Engineer: Which surface does this minibinder cover on the DUF1850 domain-containing protein from Halomonas?

Target sequence: MPALLSCLSVVAMADPAPARLEVLDADDEPLVALAMPEGGRWCLEWNHSVEGFAVLDCYRHDEGRMVLERSHLPDFAAGLDHVLGRGRQVSDGQGGYWIEDIDEPVPGNAYVLRVGSMRVDHRLVVGTRRVSLSALAAGERVTVRLSSADDARE

Starting binder: MSKEDIAEEIDNYFGTHPGVTLEELVEKYGAEAALYYFLDESHDSSQAIILYLRKKLEEEKKQ

A model of the two together, with the target as the first chain:
Amino acid sequence: MPALLSCLSVVAMADPAPARLEVLDADDEPLVALAMPEGGRWCLEWNHSVEGFAVLDCYRHDEGRMVLERSHLPDFAAGLDHVLGRGRQVSDGQGGYWIEDIDEPVPGNAYVLRVGSMRVDHRLVVGTRRVSLSALAAGERVTVRLSSADDARE
Amino acid sequence: MSKEDIAEEIDNYFGTHPGVTLEELVEKYGAEAALYYFLDESHDSSQAIILYLRKKLEEEKKQ
Repeated sequence: MPALLSCLSVVAMADPAPARLEVLDADDEPLVALAMPEGGRWCLEWNHSVEGFAVLDCYRHDEGRMVLERSHLPDFAAGLDHVLGRGRQVSDGQGGYWIEDIDEPVPGNAYVLRVGSMRVDHRLVVGTRRVSLSALAAGERVTVRLSSADDARE
Repeated sequence: MSKEDIAEEIDNYFGTHPGVTLEELVEKYGAEAALYYFLDESHDSSQAIILYLRKKLEEEKKQ
């Protein structure tokens, strides 16, 4: 009967949720939730609070892990590629550089971000989408995390 | 010294020495204190910096 169709609907709703990139406020309520399937990429971009220099941390969803793959940094962080063992430093010619091929998993698939003012303008960049976190939560601490279908089992 | 006291001291140092490098900061305050600052107080925290400081701290503990 009709219960089979209803069961299919429930099973489809109960199947593993797709992985998401989430930003949670201090009460653990989501401010942002974006689909972030395997192989998905995003960056956090912002203007350096003192120098106005554009800073980026760029990530990949790799086998259930949030993996930092490259960063754009000002000169005061020079030499990080040697410590990370995998990064390649590439000058941008403008007082900053890229560290590429970092490939470091973020422990716990999450980190806390202290969201800057609109002058800093922390923003998520996912493909053509840009979401300003500073417009949503300036001055607040938020948690940026990658959830997967399997992260909720415990 | 509390974690807040350490982070405030580092923040003040940045305010008077804006050109300080990450290596200089670690030399002055140690990897653990620098890590607390970037986790808790800085608006310019990069995960590249955080992961560097975590590795540096782990290396210090193995000695």

Analyst: It spans target strands carrying Trp46, Asp57, Tyr111 and Arg114, a loop bearing Phe76, and a hydrophobic helical patch of Leu80, Val83 and Leu84. Every structure and outcome here comes from computational prediction, not from measurement.

Engineer: Each trial builds on the best design so far, the baseline. What happens with the binder replacements Gln47→Leu/Ala48→Asn?

Analyst: Predicted affinity is lower. In helix 4, Gln47 makes a backbone hydrogen bond to target Asp57 and rests against target Tyr59 and Tyr111, while Ala48 grazes a largely hydrophobic area. The variant has no reliable pose. Asparagine may be too large or polar there, but either replacement could be responsible.

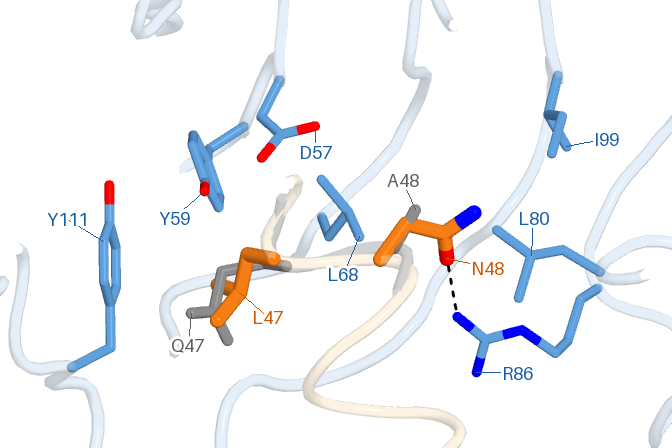
Gln47→Leu/Ala48→Asn near target Asp57, Tyr59, Leu68 and Tyr111, with old side chains gray, new ones orange and target residues blue. The close-ups each come from a single predicted structure, whose polar contacts are dashed; the text counts only contacts that most of the models share.

Engineer: And Gln47→Pro alone?

Analyst: It scores below the baseline, and its placement is uncertain. Proline lacks an amide hydrogen, so it plausibly removes the backbone hydrogen bond to target Asp57.

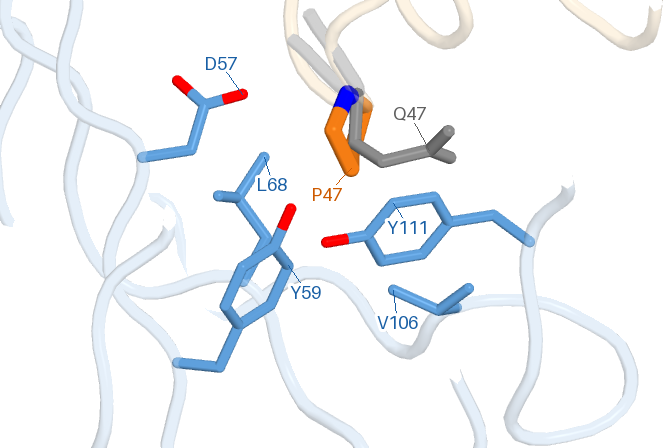
Gln47→Pro beside target Asp57, Tyr59 and Tyr111.

Engineer: How about Thr21→Tyr/Ser42→Tyr?

Analyst: Predicted affinity is far lower. These loop residues originally just brush the target, Thr21 at Phe76 and Ser42 at Arg114. Large rings might crowd the interface or distort the loops, though no dependable pose shows which.

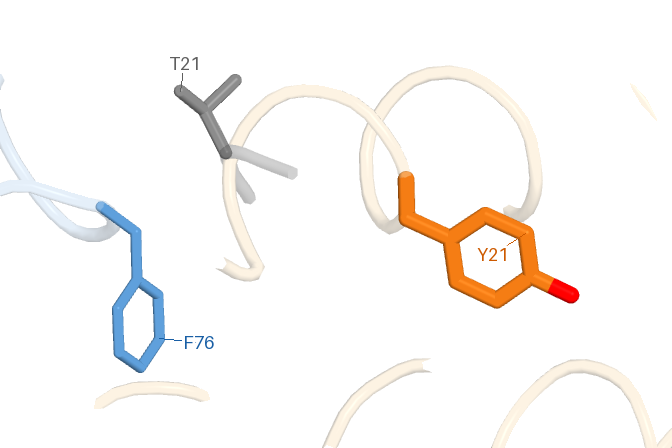
Thr21→Tyr beside target Phe76, with the variant laid onto the baseline's pose.

Engineer: What does His43→Trp/Ser45→Leu do?

Analyst: It scores far below the baseline. From its loop, His43 lies against target Arg114 and Gly116, hydrogen-bonds to that arginine, and bonds through its backbone to target His122. Binder Ser45 skims target Trp46 and Asp57. The variant cannot be placed with confidence; the combined bulk may disturb this loop.

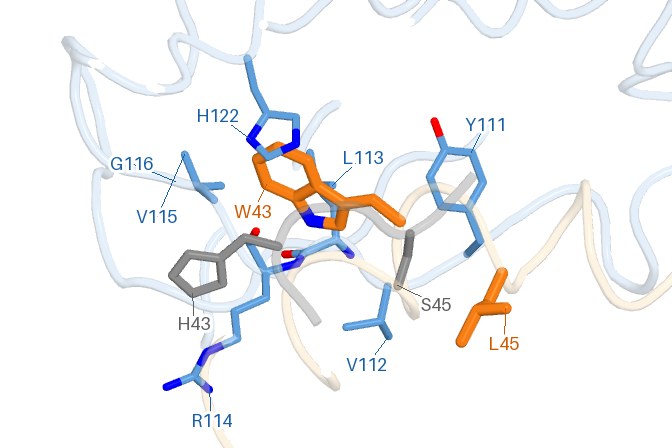
His43→Trp/Ser45→Leu overlaid on the baseline's pose, near target Arg114, Gly116 and His122.

Engineer: And His43→Pro/Gln47→Pro?

Analyst: That pair has lower predicted affinity, with no trustworthy pose. Both original residues make backbone hydrogen bonds to the target, which proline could disrupt. Since Gln47→Pro is unfavorable alone, this says little about Pro43 itself.

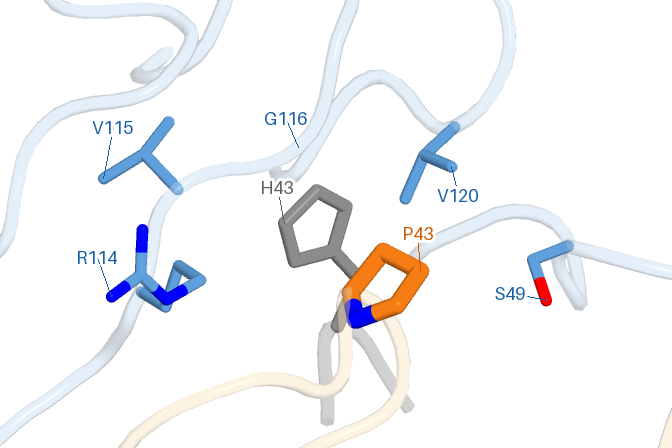
His43→Pro near target Ser49, Arg114 and Gly116.

Engineer: What comes of Asp40→Glu?

Analyst: Predicted affinity is higher, making this the new baseline. In helix 3, Asp40 has a salt bridge and a backbone hydrogen bond with target Arg141. Glutamate keeps the charge on a longer side chain, but here shows a backbone hydrogen bond to target Arg114 instead. That exchange does not clearly explain the gain.

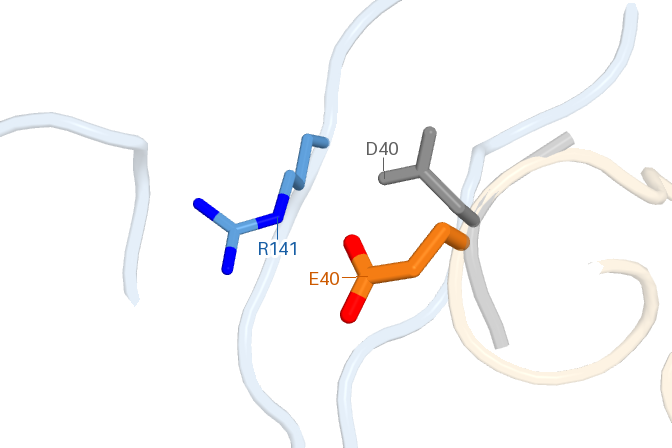
Asp40→Glu beside target Arg141.

Engineer: With Glu40 in place, what about Leu39→Lys/Gln47→Pro?

Analyst: The variant scores far below the baseline and finds no convincing position. Proline again threatens the backbone bond to target Asp57. Binder Leu39 has no consistent target contact, so any added cost from lysine might arise in how helix 3 packs within the binder.

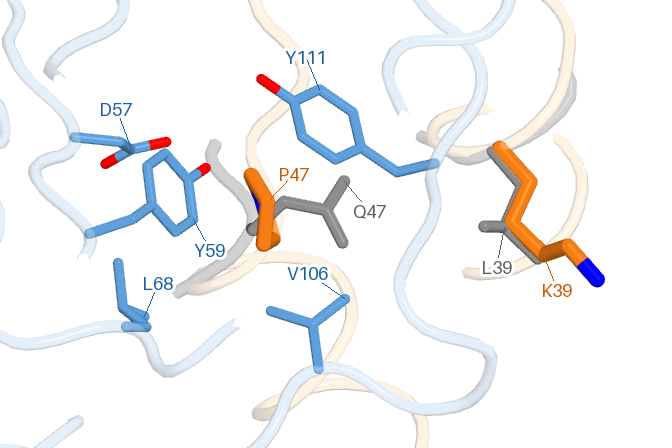
Leu39→Lys/Gln47→Pro with target Asp57, Tyr59 and Tyr111.

Engineer: How does Phe14→Ser/His43→Trp fare?

Analyst: Its predicted affinity is much lower, and its pose is unreliable. Phe14, in helix 1, only grazes target Phe76, but a small polar serine could weaken the binder's own packing. Tryptophan may also fit poorly where His43 meets target Arg114 and Gly116. Neither trial containing Trp43 isolates it, however.

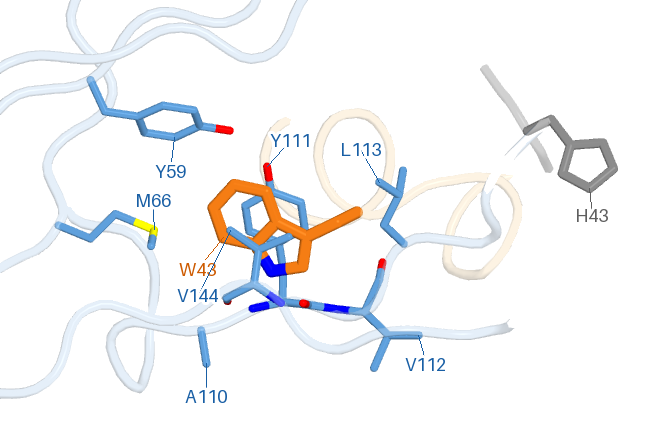
His43→Trp laid onto the baseline's pose, with target Tyr111, Val112 and Leu113.

Engineer: What about Ser46→Ala?

Analyst: It scores far below the baseline. Ser46, in the loop before helix 4, hydrogen-bonds to target Asp57, and alanine lacks the hydroxyl needed. No reliable complex emerges, which suggests that partnering this carboxylate helps anchor the binder.

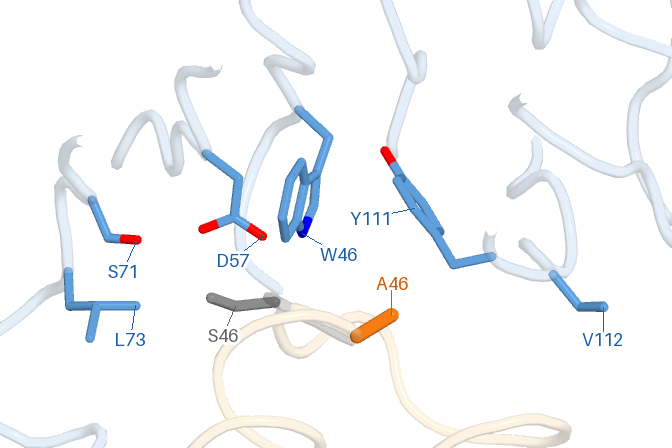
Ser46→Ala near target Trp46, Asp57 and Leu73.

Engineer: And Glu41→Met/His43→Tyr?

Analyst: This pair scores above the baseline, and both are carried forward. In helix 3, Glu41 hardly reaches target Arg114, whereas Met41 makes a backbone hydrogen bond to it. Tyr43 retains histidine's contacts and, relative to the baseline, adds a hydrogen bond to target Arg114 and packing against target Val115. Binder Leu51 loses contact with target Glu104. A closer fit along the strand may outweigh that loss, though neither replacement can take sole credit.

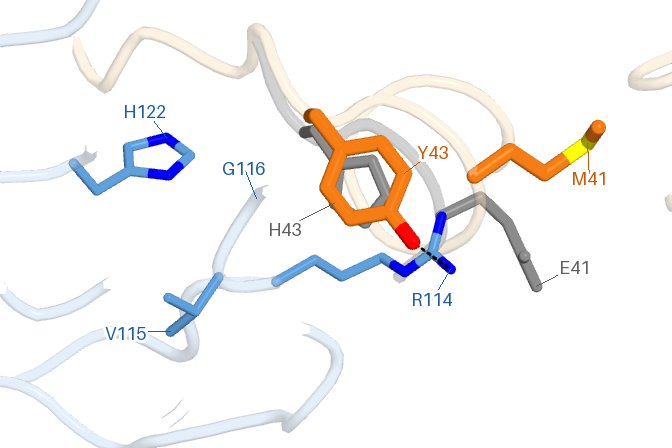
Glu41→Met/His43→Tyr beside target Arg114, Val115, Gly116 and His122.

Engineer: What does Lys55→Ile give?

Analyst: Higher predicted affinity, so Ile55 joins the baseline. Lys55, in helix 4, touches target Val83 and forms a salt bridge with target Glu104. Isoleucine gives up the bridge but sits against both Val83 and Leu84. Binder Leu51 also trades target Leu68 for Leu84 and Glu104. Covering this hydrophobic patch seems worth more than the charge pair, for which water would compete.

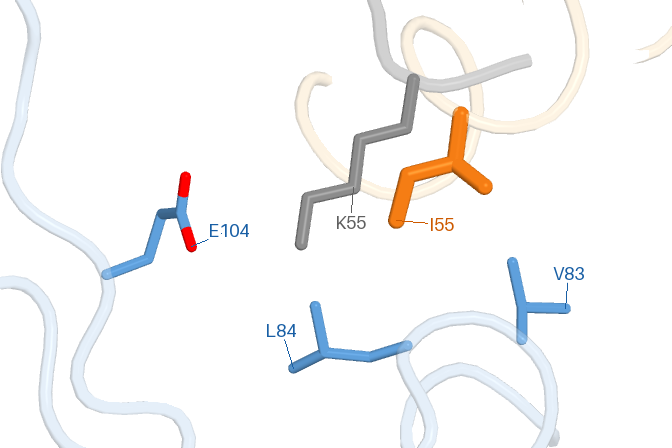
Lys55→Ile with target Val83, Leu84 and Glu104.

Engineer: How about Tyr52→Ile?

Analyst: Predicted affinity is far lower. Tyr52 extends from helix 4 onto target Leu80 and Val83. Isoleucine is hydrophobic but shorter and branched, so it probably cannot reproduce the ring's reach and broad face. There is no dependable pose to confirm that.

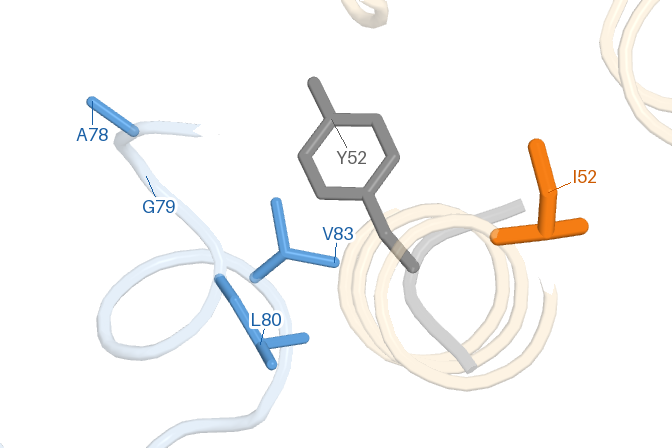
Tyr52→Ile superimposed on the baseline's pose, near target Gly79, Leu80 and Val83.

Engineer: And Met41→Tyr/Ile55→Trp?

Analyst: Together they score below the baseline. Tyr41 preserves the backbone bond to target Arg114, while Trp55 keeps target Val83 but loses Leu84. The contacts point toward a poorer fit at position 55 despite its larger side chain, although the trial cannot separate the replacements.

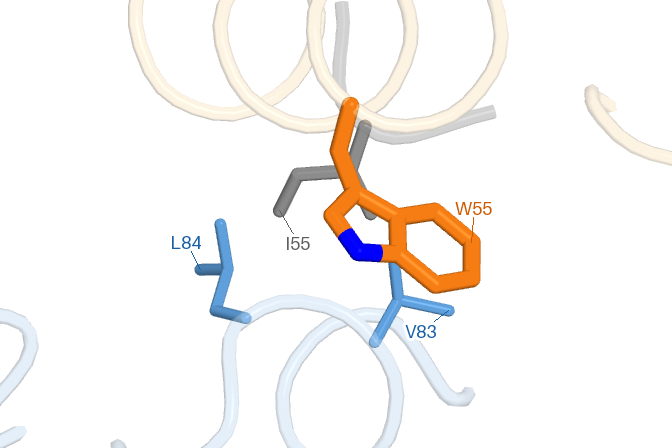
Ile55→Trp beside target Val83 and Leu84.

Engineer: What happens with Phe14→Leu/Tyr43→Val?

Analyst: Predicted affinity is higher, and both enter the baseline. Phe14 has no stable target contact at this stage, and Leu14 merely brushes target Val50. Val43 loses tyrosine's hydrogen bond to target Arg114 and its contact with Val115, yet still rests on Arg114 and Gly116 and keeps the backbone bond to target His122. These contacts do not explain the improvement, but they indicate that position 43 needs no ring.

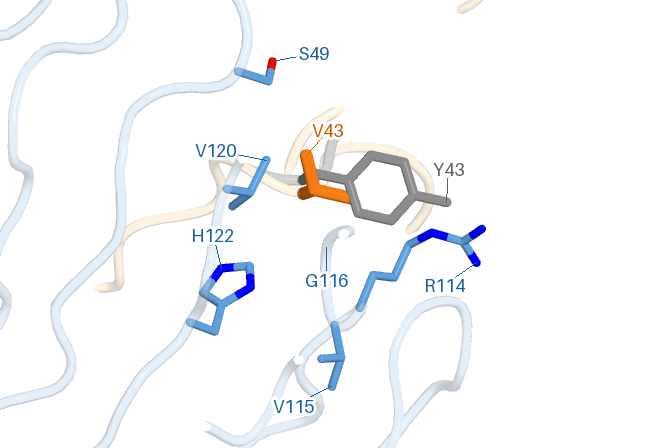
Tyr43→Val among target Arg114, Val115, Gly116 and His122.

Engineer: What is the result of Tyr52→Pro?

Analyst: It scores far below the baseline. Pro52 still meets target Val83 but no longer Leu80. Elsewhere, binder Leu22 loses its backbone-to-backbone hydrogen bond with target Phe76 and its contact with target Ala77, and binder Leu51 leaves target Leu84. New contacts appear, including binder Leu25 on target Phe76, without compensating. Proline probably distorts helix 4 and shifts how the binder sits.

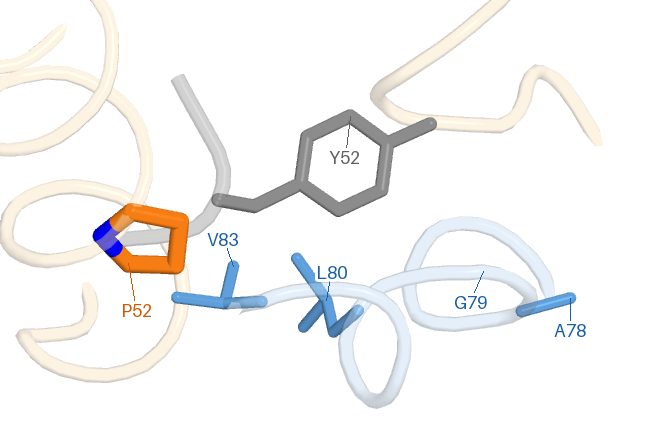
Tyr52→Pro near target Gly79, Leu80 and Val83.

Engineer: How does Ser46→Asn/Gln47→Met compare?

Analyst: Predicted affinity is lower. Asn46 keeps serine's contact with target Trp46 and hydrogen bond to Asp57, adding packing against target Asp57 and Leu73 and a bond to the backbone of target Leu56. Met47 retains glutamine's contacts and also reaches target Leu68. The added contacts leave the decline unexplained; crowding or the cost of burying an amide is possible.

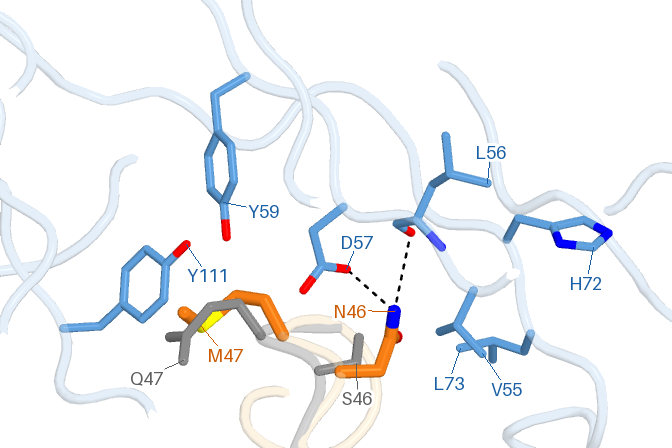
Ser46→Asn/Gln47→Met with target Leu56, Asp57, Leu73 and Tyr111.

Engineer: And Ile55→Lys?

Analyst: That scores below the baseline. Lysine restores the salt bridge with target Glu104, and both touches target Val83 and hydrogen-bonds to its backbone, but loses target Leu84. Binder Leu22 gains contact with target Leu80. As in the opposite replacement, compact hydrophobic packing appears to suit this site better than polar bonds.

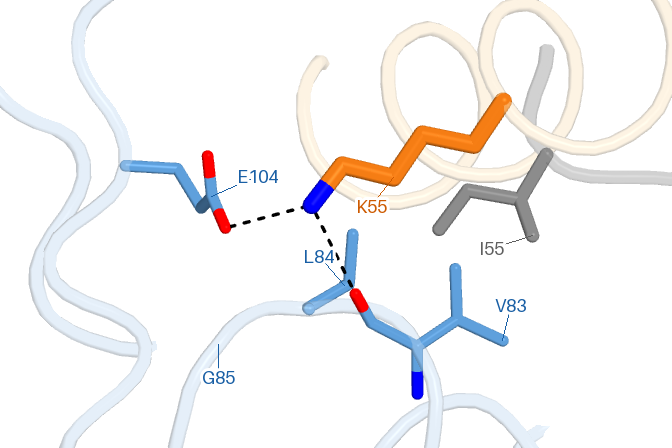
Ile55→Lys beside target Val83, Leu84 and Glu104.

Engineer: Which design is best overall?

Analyst: The one carrying Phe14→Leu/Asp40→Glu/Glu41→Met/His43→Val/Lys55→Ile. Its predicted affinity is far higher than the starting binder's, and its interface is modelled with confidence.

Final sequence: MSKEDIAEEIDNYLGTHPGVTLEELVEKYGAEAALYYFLEMSVDSSQAIILYLRIKLEEEKKQ

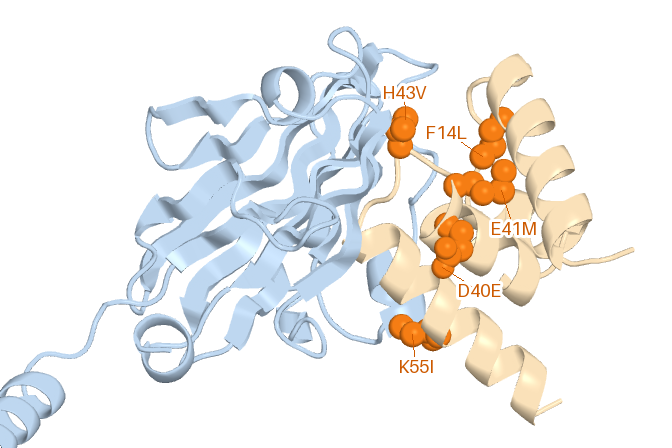
The whole final complex, with the target pale blue, the binder pale orange and side chains that differ from the start as orange spheres.

Engineer: So what does this target want from a binder?

Analyst: The predictions favor a polar anchor alongside hydrophobic packing. In the anchor, binder Ser46 offers a small hydroxyl to target Asp57, while binder Gln47 bonds to the same residue through its backbone and leans on target Tyr111. Binder Asp44, never varied, hydrogen-bonds to target Trp46 and Ser49.

Nearby, binder position 43 should fit against target Arg114 and Gly116 and keep its backbone bond to His122. Valine serves in the best design, accompanied by Leu14 and Met41, though their separate contributions are unknown. Glutamate is preferred to aspartate at binder position 40, and in the final model it forms a salt bridge with target Arg141.

The target's Leu80, Val83 and Leu84 patch favors a tyrosine ring at binder position 52 and a compact hydrophobic side chain such as isoleucine at 55, with Leu51 alongside. Target Phe76 is surrounded by binder Thr21, Leu22, Phe38 and Ile49, with Leu22 adding a backbone hydrogen bond, although these positions are largely untested.

The predictions argue against proline at binder position 47 or 52, removing the hydroxyl at 46 or the ring at 52, and lysine at 55. Tryptophan at 43 or 55 and tyrosine at 21 or 42 also look unfavorable, but that evidence comes only from paired replacements.